Mutating a minibinder against an FeS cluster biogenesis protein

The surface this binder covers is made of β-strands and neighbouring loops on the FeS cluster biogenesis domain-containing protein of Eubacterium ventriosum. It offers a strand edge for backbone hydrogen bonding and a patch of hydrophobic side chains, bordered by polar and charged residues. The binder, 81 residues long, meets it mainly with its first strand and second helix.

Target sequence: MNIVEAKKLLDDAVKNERVVIFRLRNSSGKNLDVSFNGKITQVQVSENNITIYTTNEDDLVSFDYDYINGTNGKDYSKINFNTNDICLTVNIKH

Starting binder sequence: SNITIRVSIEMIGGKKVVTIRMEMDDGEHVVIRRFPPDTPMRRLVEAILEMYEEVAKHMSKKDAEEWLELLKRILKHMVPQ

In silico complex, binder last:
Amino acid sequence: MNIVEAKKLLDDAVKNERVVIFRLRNSSGKNLDVSFNGKITQVQVSENNITIYTTNEDDLVSFDYDYINGTNGKDYSKINFNTNDICLTVNIKH
Amino acid sequence: SNITIRVSIEMIGGKKVVTIRMEMDDGEHVVIRRFPPDTPMRRLVEAILEMYEEVAKHMSKKDAEEWLELLKRILKHMVPQ
């Protein structure tokens, strides 16, 4: 999965007013796991950054990534935005 | 995971609330706070840091400092810079 495919999935979730699950976690060492749900309202991509807005217009998740992986499934999709030490996961239920 | 933080919407008494649950994996330390449903994420992030102070009382100073550093790195992704 590349950023073009990830953007398309997220834009489709915006259009369909889907609630997604965000998960922020460290990649190694001590394990800290922060999760929250949000209806996404806008997605912005710039060079190596993804910014996802949620229902409150000031609320966002912004993440500078090194690489993307994930799955585009029939029932749900999973997008991982990765760095060396932190991963942002976005789960979308279709 | 050693510390889990979940922000969720719950129905309590027929009203929506935002619930933050912070849990250590030792099974003994859980901190829960609730907020109005329109509470902005920057306020929830501040609350997470306050809740962490309660959890940190049950750690060594070294561990509390290491977890706080990691928590701050993660939380900055949830607010505008």

All structures and binding effects described here come from computation, and none has been measured. Each variant adds a mutation to the running best, which at first is the starting design.

1. H77M replaces His77 in the binder's second helix. The histidine rests against target Leu24 and Phe63, and both its backbone and its side chain hydrogen-bond to the backbone of target Ser62. Carrying H77M, the modelled complex appears far less stable than the running best. Met77 keeps the bond between backbones and touches target Phe63 and Ile86, but loses Leu24 and the side-chain hydrogen bond. Binder Met78 also loses contact with target Val34. A flexible, nonpolar chain probably cannot replace a ring that both packs and hydrogen-bonds.

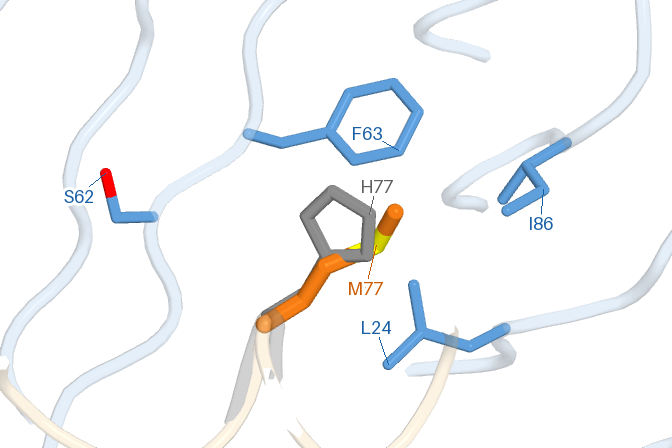
H77M is shown with the old side chain in gray, the new one in orange, and target Leu24, Ser62, Phe63 and Ile86 in blue. These views use one predicted model apiece and draw its polar contacts as dashes; some don't hold up in repeat predictions, and the text doesn't count them.

2. H77L puts leucine in place of the same histidine, beside target Leu24, Ser62 and Phe63. The model predicts that H77L greatly weakens the interface. Leu77 preserves the packing against Leu24 and Phe63 but makes no hydrogen bond to Ser62. Since methionine and leucine both give up the side-chain bond, the likely lesson is that hydrophobic contact alone is insufficient here.

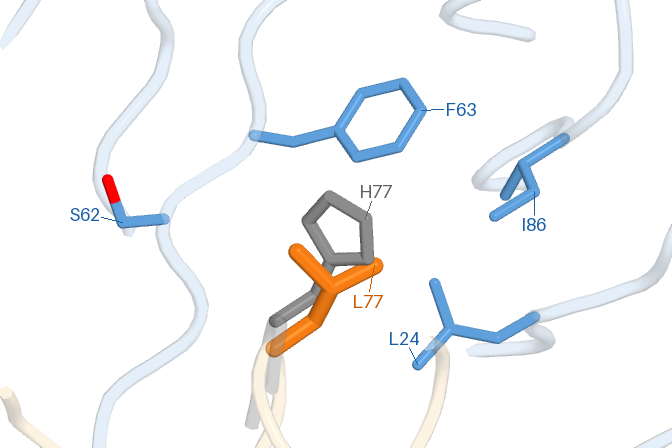
H77L is shown with target Leu24, Ser62, Phe63 and Ile86.

3. R42N changes Arg42, in the binder's first helix, which only grazes target Asp59. When R42N is applied, binding is expected to weaken sharply. Asn42 has no lasting contact with the target. Arginine's positive charge may complement the acidic target loop containing Asp58 and Asp59, although so slight a contact does not explain so large an effect.

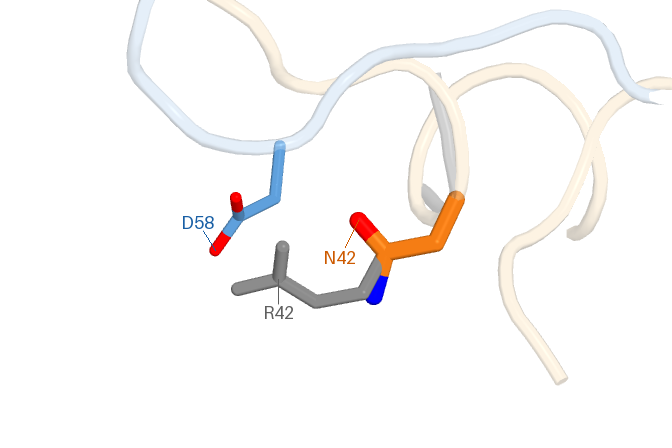
R42N is shown with target Asp58.

4. M78Y alters Met78, in the binder's second helix, which nestles against target Leu24, Val34 and Phe36. With M78Y, the predicted complex is much less stable than the running best. Tyr78 retains those partners, adds target Val61, and hydrogen-bonds to the target backbone at Phe22, Leu24 and Val34. Binder Val7 also gains a backbone bond to target Asn37. The added contacts may carry a hidden cost, since a rigid ring and a polar hydroxyl are harder to bury in a hydrophobic site than pliable methionine.

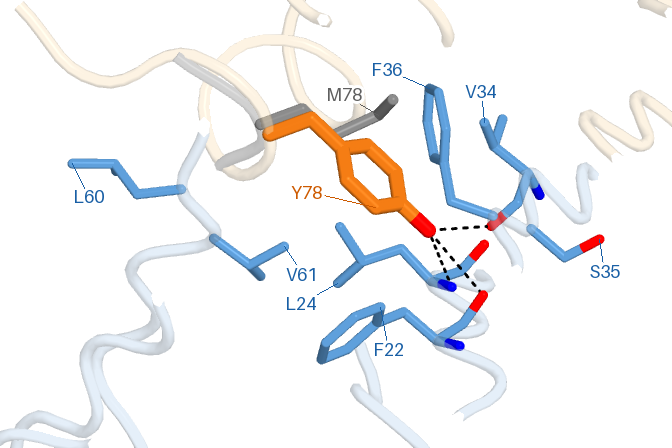
M78Y is shown with target Phe22, Leu24, Val34, Phe36 and Val61 among its neighbours.

5. I3V shortens Ile3, in the binder's first strand, which pairs with the backbone of target Asn31 and Asp33 and leans on Leu32. According to the model, I3V weakens the interface. Val3 only brushes target Lys30 and Asn31, and the strand pairing shifts: binder Ile5 now bonds to target Asn31, and binder Val7 to target Asp33. Binder Thr4 gains contact with Asn31, but Ile5 loses target Val34 and Ser35, and Val7 loses target Phe36. Isoleucine's extra carbon may help hold the strand in register.

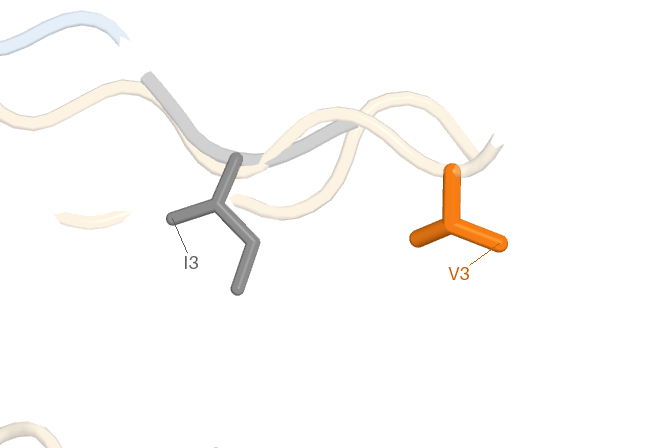
I3V is shown with the old binder laid onto the new pose and no target residue near enough to draw.

6. P40S replaces Pro40, a binder loop residue in light contact with target Asn56 and Asp59. With P40S applied, the predicted association weakens. Ser40 keeps only a faint contact with Asp59. Proline restricts backbone motion, so it may help position the adjacent binder Met41, which lies against target Phe36 and Asp59.

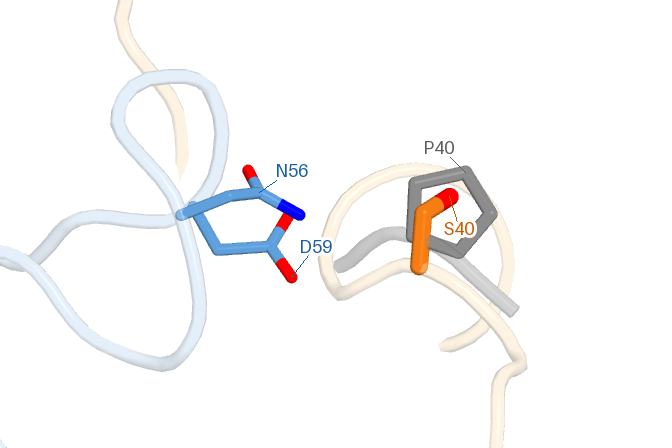
P40S is shown with target Asn56 and Asp59.

7. I74M changes Ile74, in the binder's second helix, which sits against target Leu24, Arg25, Leu32 and Val34. Carrying I74M, the computed complex appears less stable than the running best. Met74 keeps Leu24, Arg25 and Leu32 and reaches target Asn26 and Ile86, but both it and binder Met78 lose Val34. Compact, branched isoleucine probably fills this hydrophobic space better than a longer, unbranched chain.

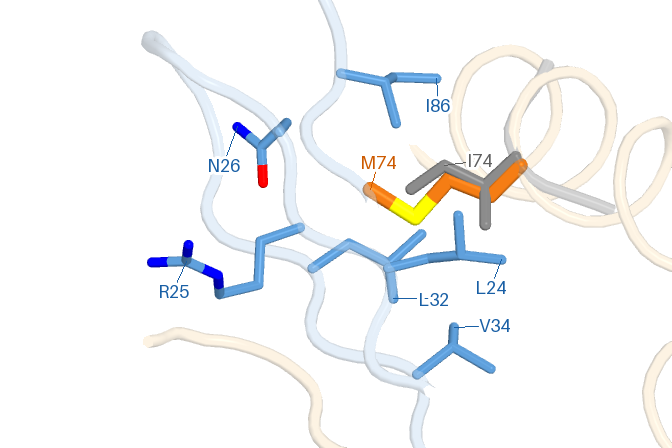
I74M is shown with target Leu24, Arg25, Asn26, Leu32, Val34 and Ile86.

8. V79Y enlarges Val79, a binder loop residue that just reaches target Leu60. The model predicts a much weaker interface for V79Y. Tyr79 makes the same marginal contact, so the contacts offer no explanation. The ring may be awkward to accommodate between binder Met78 and Pro80, both of which lie against the target.

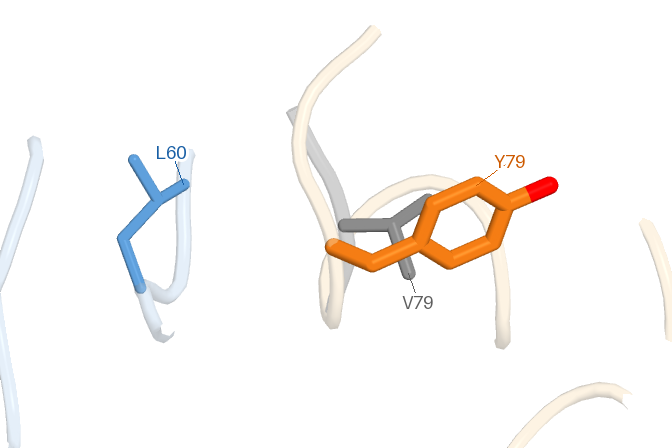
V79Y is shown with target Leu60.

9. S8E places a negative charge in the binder's first strand, where Ser8 has no persistent contact with the target. When S8E is applied, binding is predicted to strengthen, and this variant becomes the running best. Glu8 has no persistent contact either. An effect on the strand's stability or on longer-range electrostatics is possible, but the contacts do not reveal the cause.

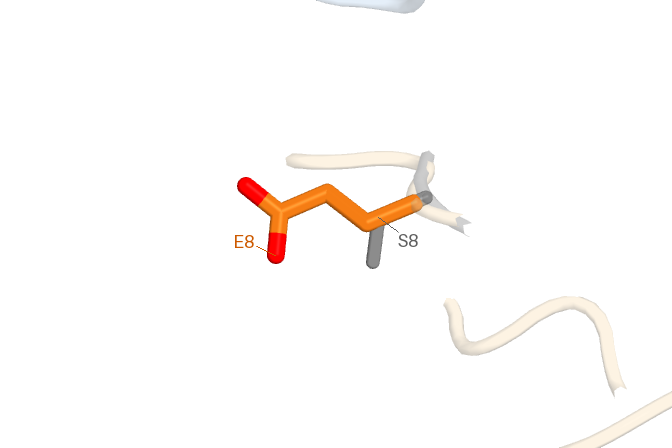
S8E is shown with no target residue near enough to draw.

10. R34V, made on the S8E background, replaces Arg34 in the binder's third strand, which does not steadily touch the target. Carrying R34V, the modelled complex appears less stable than the running best. Val34 likewise has no regular partner on the target, so the cost is presumably indirect, perhaps arising from the change in charge.

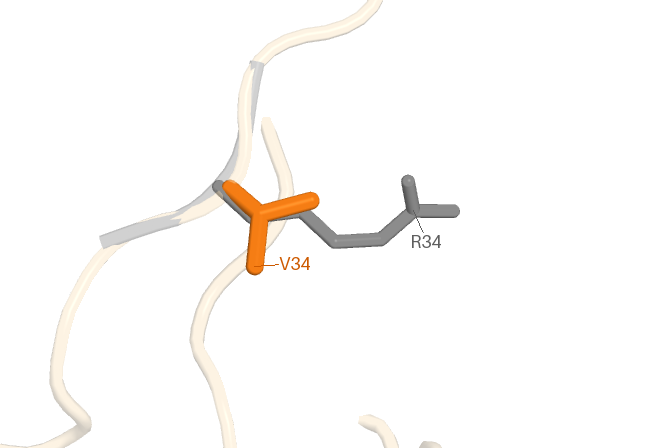
R34V is shown with no target residue in drawing range.

11. T39L changes Thr39, a binder loop residue that skims target Asn56. In the model, T39L weakens the interface. Leu39 still only skims Asn56, but contacts move elsewhere. Binder Met41 and Val79 now meet target Leu60, with Val79 also bonding to its backbone, while binder Pro80 loses Leu60 and binder Met78 loses target Val34. The new arrangement around Leu60 apparently fails to repay the loss of the original packing.

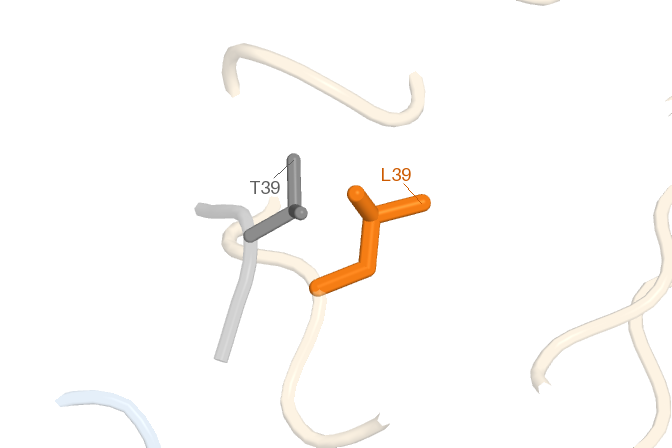
T39L is shown with target Asn56.

12. R73F replaces Arg73, in the binder's second helix, which forms a salt bridge with target Asp85. With R73F applied, binding is expected to weaken greatly. Phe73 lies against target Ile86 but cannot pair with the aspartate. Binder His77 also loses its side-chain bond to target Ser62, although binder Val7 gains a backbone bond to target Asn37. The lost polar interactions are probably worth more than the new contacts.

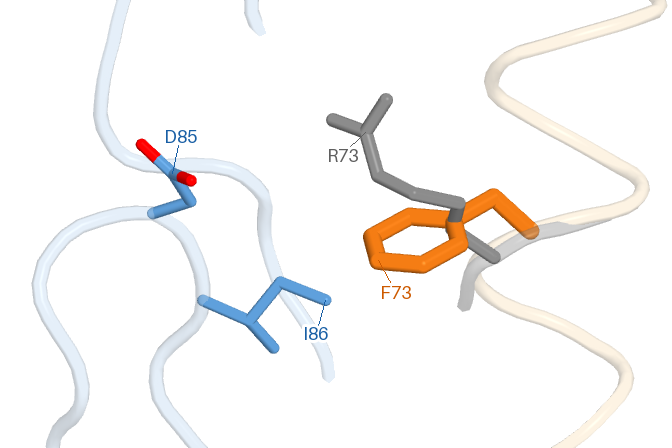
R73F is shown with target Asp85 and Ile86.

13. M78Y is now made alongside S8E, again replacing the binder methionine that contacts target Leu24, Val34 and Phe36. The computed complex appears far less stable than the running best. Tyr78 once more keeps those partners, adds target Val61, and bonds to the backbone of target Phe22, Leu24 and Val34. Binder Ile5 gains contact with target Leu32, and binder Leu44 with target Phe36. The agreement between backgrounds suggests that tyrosine suits this site poorly despite its added contacts.

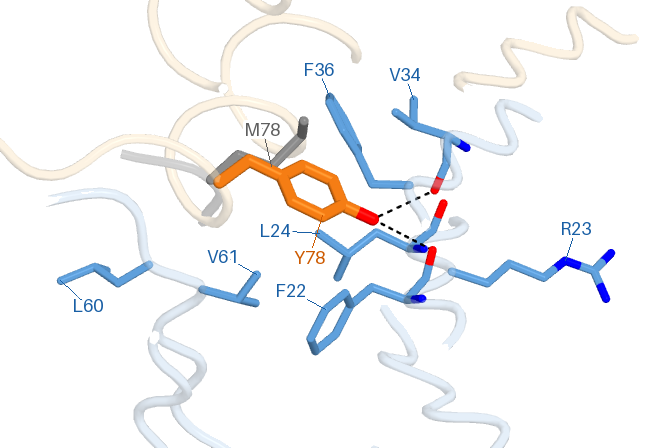
M78Y is shown with target residues including Phe22, Leu24, Val34, Phe36 and Val61.

14. W67N exchanges Trp67, in the binder's second helix, for a small polar residue. The tryptophan lies across target Lys30, Asn31 and Leu32. The model predicts that W67N strengthens the interface, and the mutation joins S8E in the running best. Asn67 only lightly touches Asn31 and Leu32. Binder Asn2 loses a hydrogen bond to target Asn31, and target Lys30 loses its salt bridge with binder Asp63 and its packing with binder Glu66. These losses do not explain the gain, but removing a bulky ring beside the target loop may let the rest of the interface settle more easily.

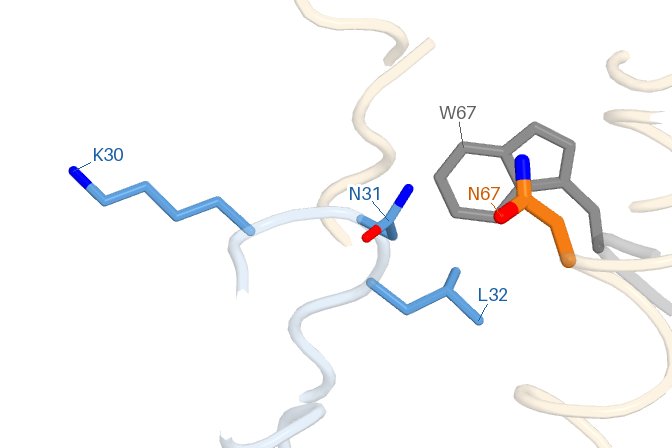
W67N is shown with target Lys30, Asn31 and Leu32.

15. R34V is next made on the S8E/W67N background, where binder Arg34 still lacks a regular target contact. When R34V is applied here, predicted binding stays about the same, and the mutation is not carried forward. Val34 gains no steady contact. The difference from variant 10 suggests that a mutation's indirect effects can depend on the rest of the sequence.

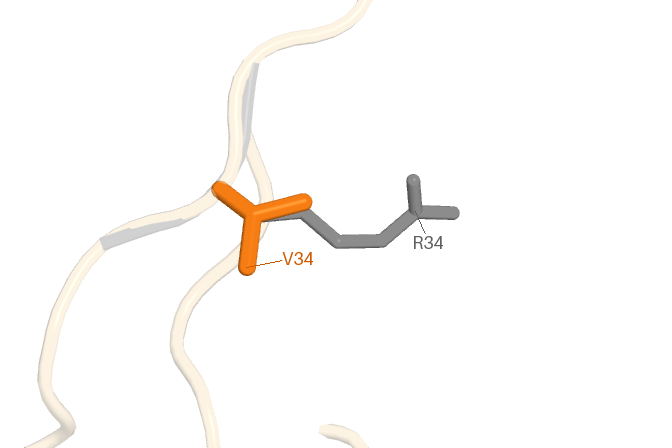
R34V is shown without target residues, none being close enough to draw.

16. V55I adds a carbon to Val55, in the binder's first helix, which has no sustained contact with the target. Carrying V55I, the modelled complex appears about as stable as the running best, which is retained. Ile55 does not engage the target either, and such a conservative change is probably easy for the fold to absorb.

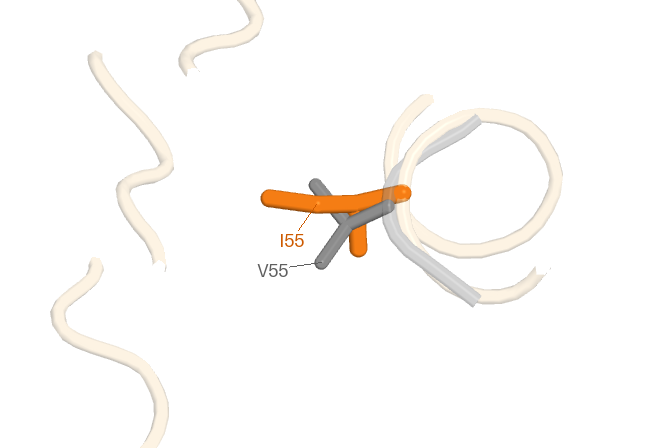
V55I is shown with no target residue close enough to include.

The best design overall is S8E/W67N. It is predicted to bind better than the starting design, and its interface is modelled with confidence.

Final binder sequence: SNITIRVEIEMIGGKKVVTIRMEMDDGEHVVIRRFPPDTPMRRLVEAILEMYEEVAKHMSKKDAEENLELLKRILKHMVPQ

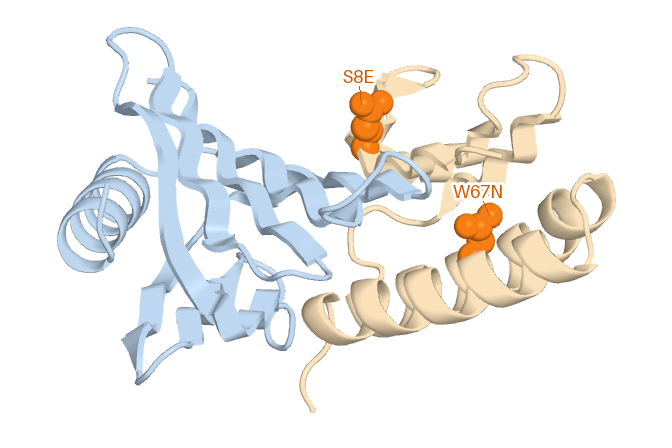
The whole final complex is shown with the target in pale blue, the binder in pale orange, and the side chains changed by S8E/W67N as orange spheres.

Against this target, the predictions favor a binder strand in which Ile3, Ile5 and Val7 pair in register with target Asn31, Asp33 and Ser35, with isoleucine preferred to valine at position 3. Beside it, binder Leu70, Leu71, Ile74 and Met78 supply nonaromatic hydrophobic side chains to cover target Leu24, Leu32, Val34 and Phe36. Binder Met41 adds to the packing at Phe36, and binder Pro80 covers target Leu60. At the border of this patch, the favored residues have specific polar partners: binder His77 for the backbone of target Ser62, and binder Arg73 for target Asp85.

The predictions also favor glutamate at binder position 8, asparagine over tryptophan at 67, and keeping Thr39, Pro40, Arg42 and Val79, although direct contacts account poorly for these preferences. They disfavor hydrophobic replacements at binder positions 73 and 77, methionine at 74, and tyrosine at 78 or 79, even where the replacement touches more of the target.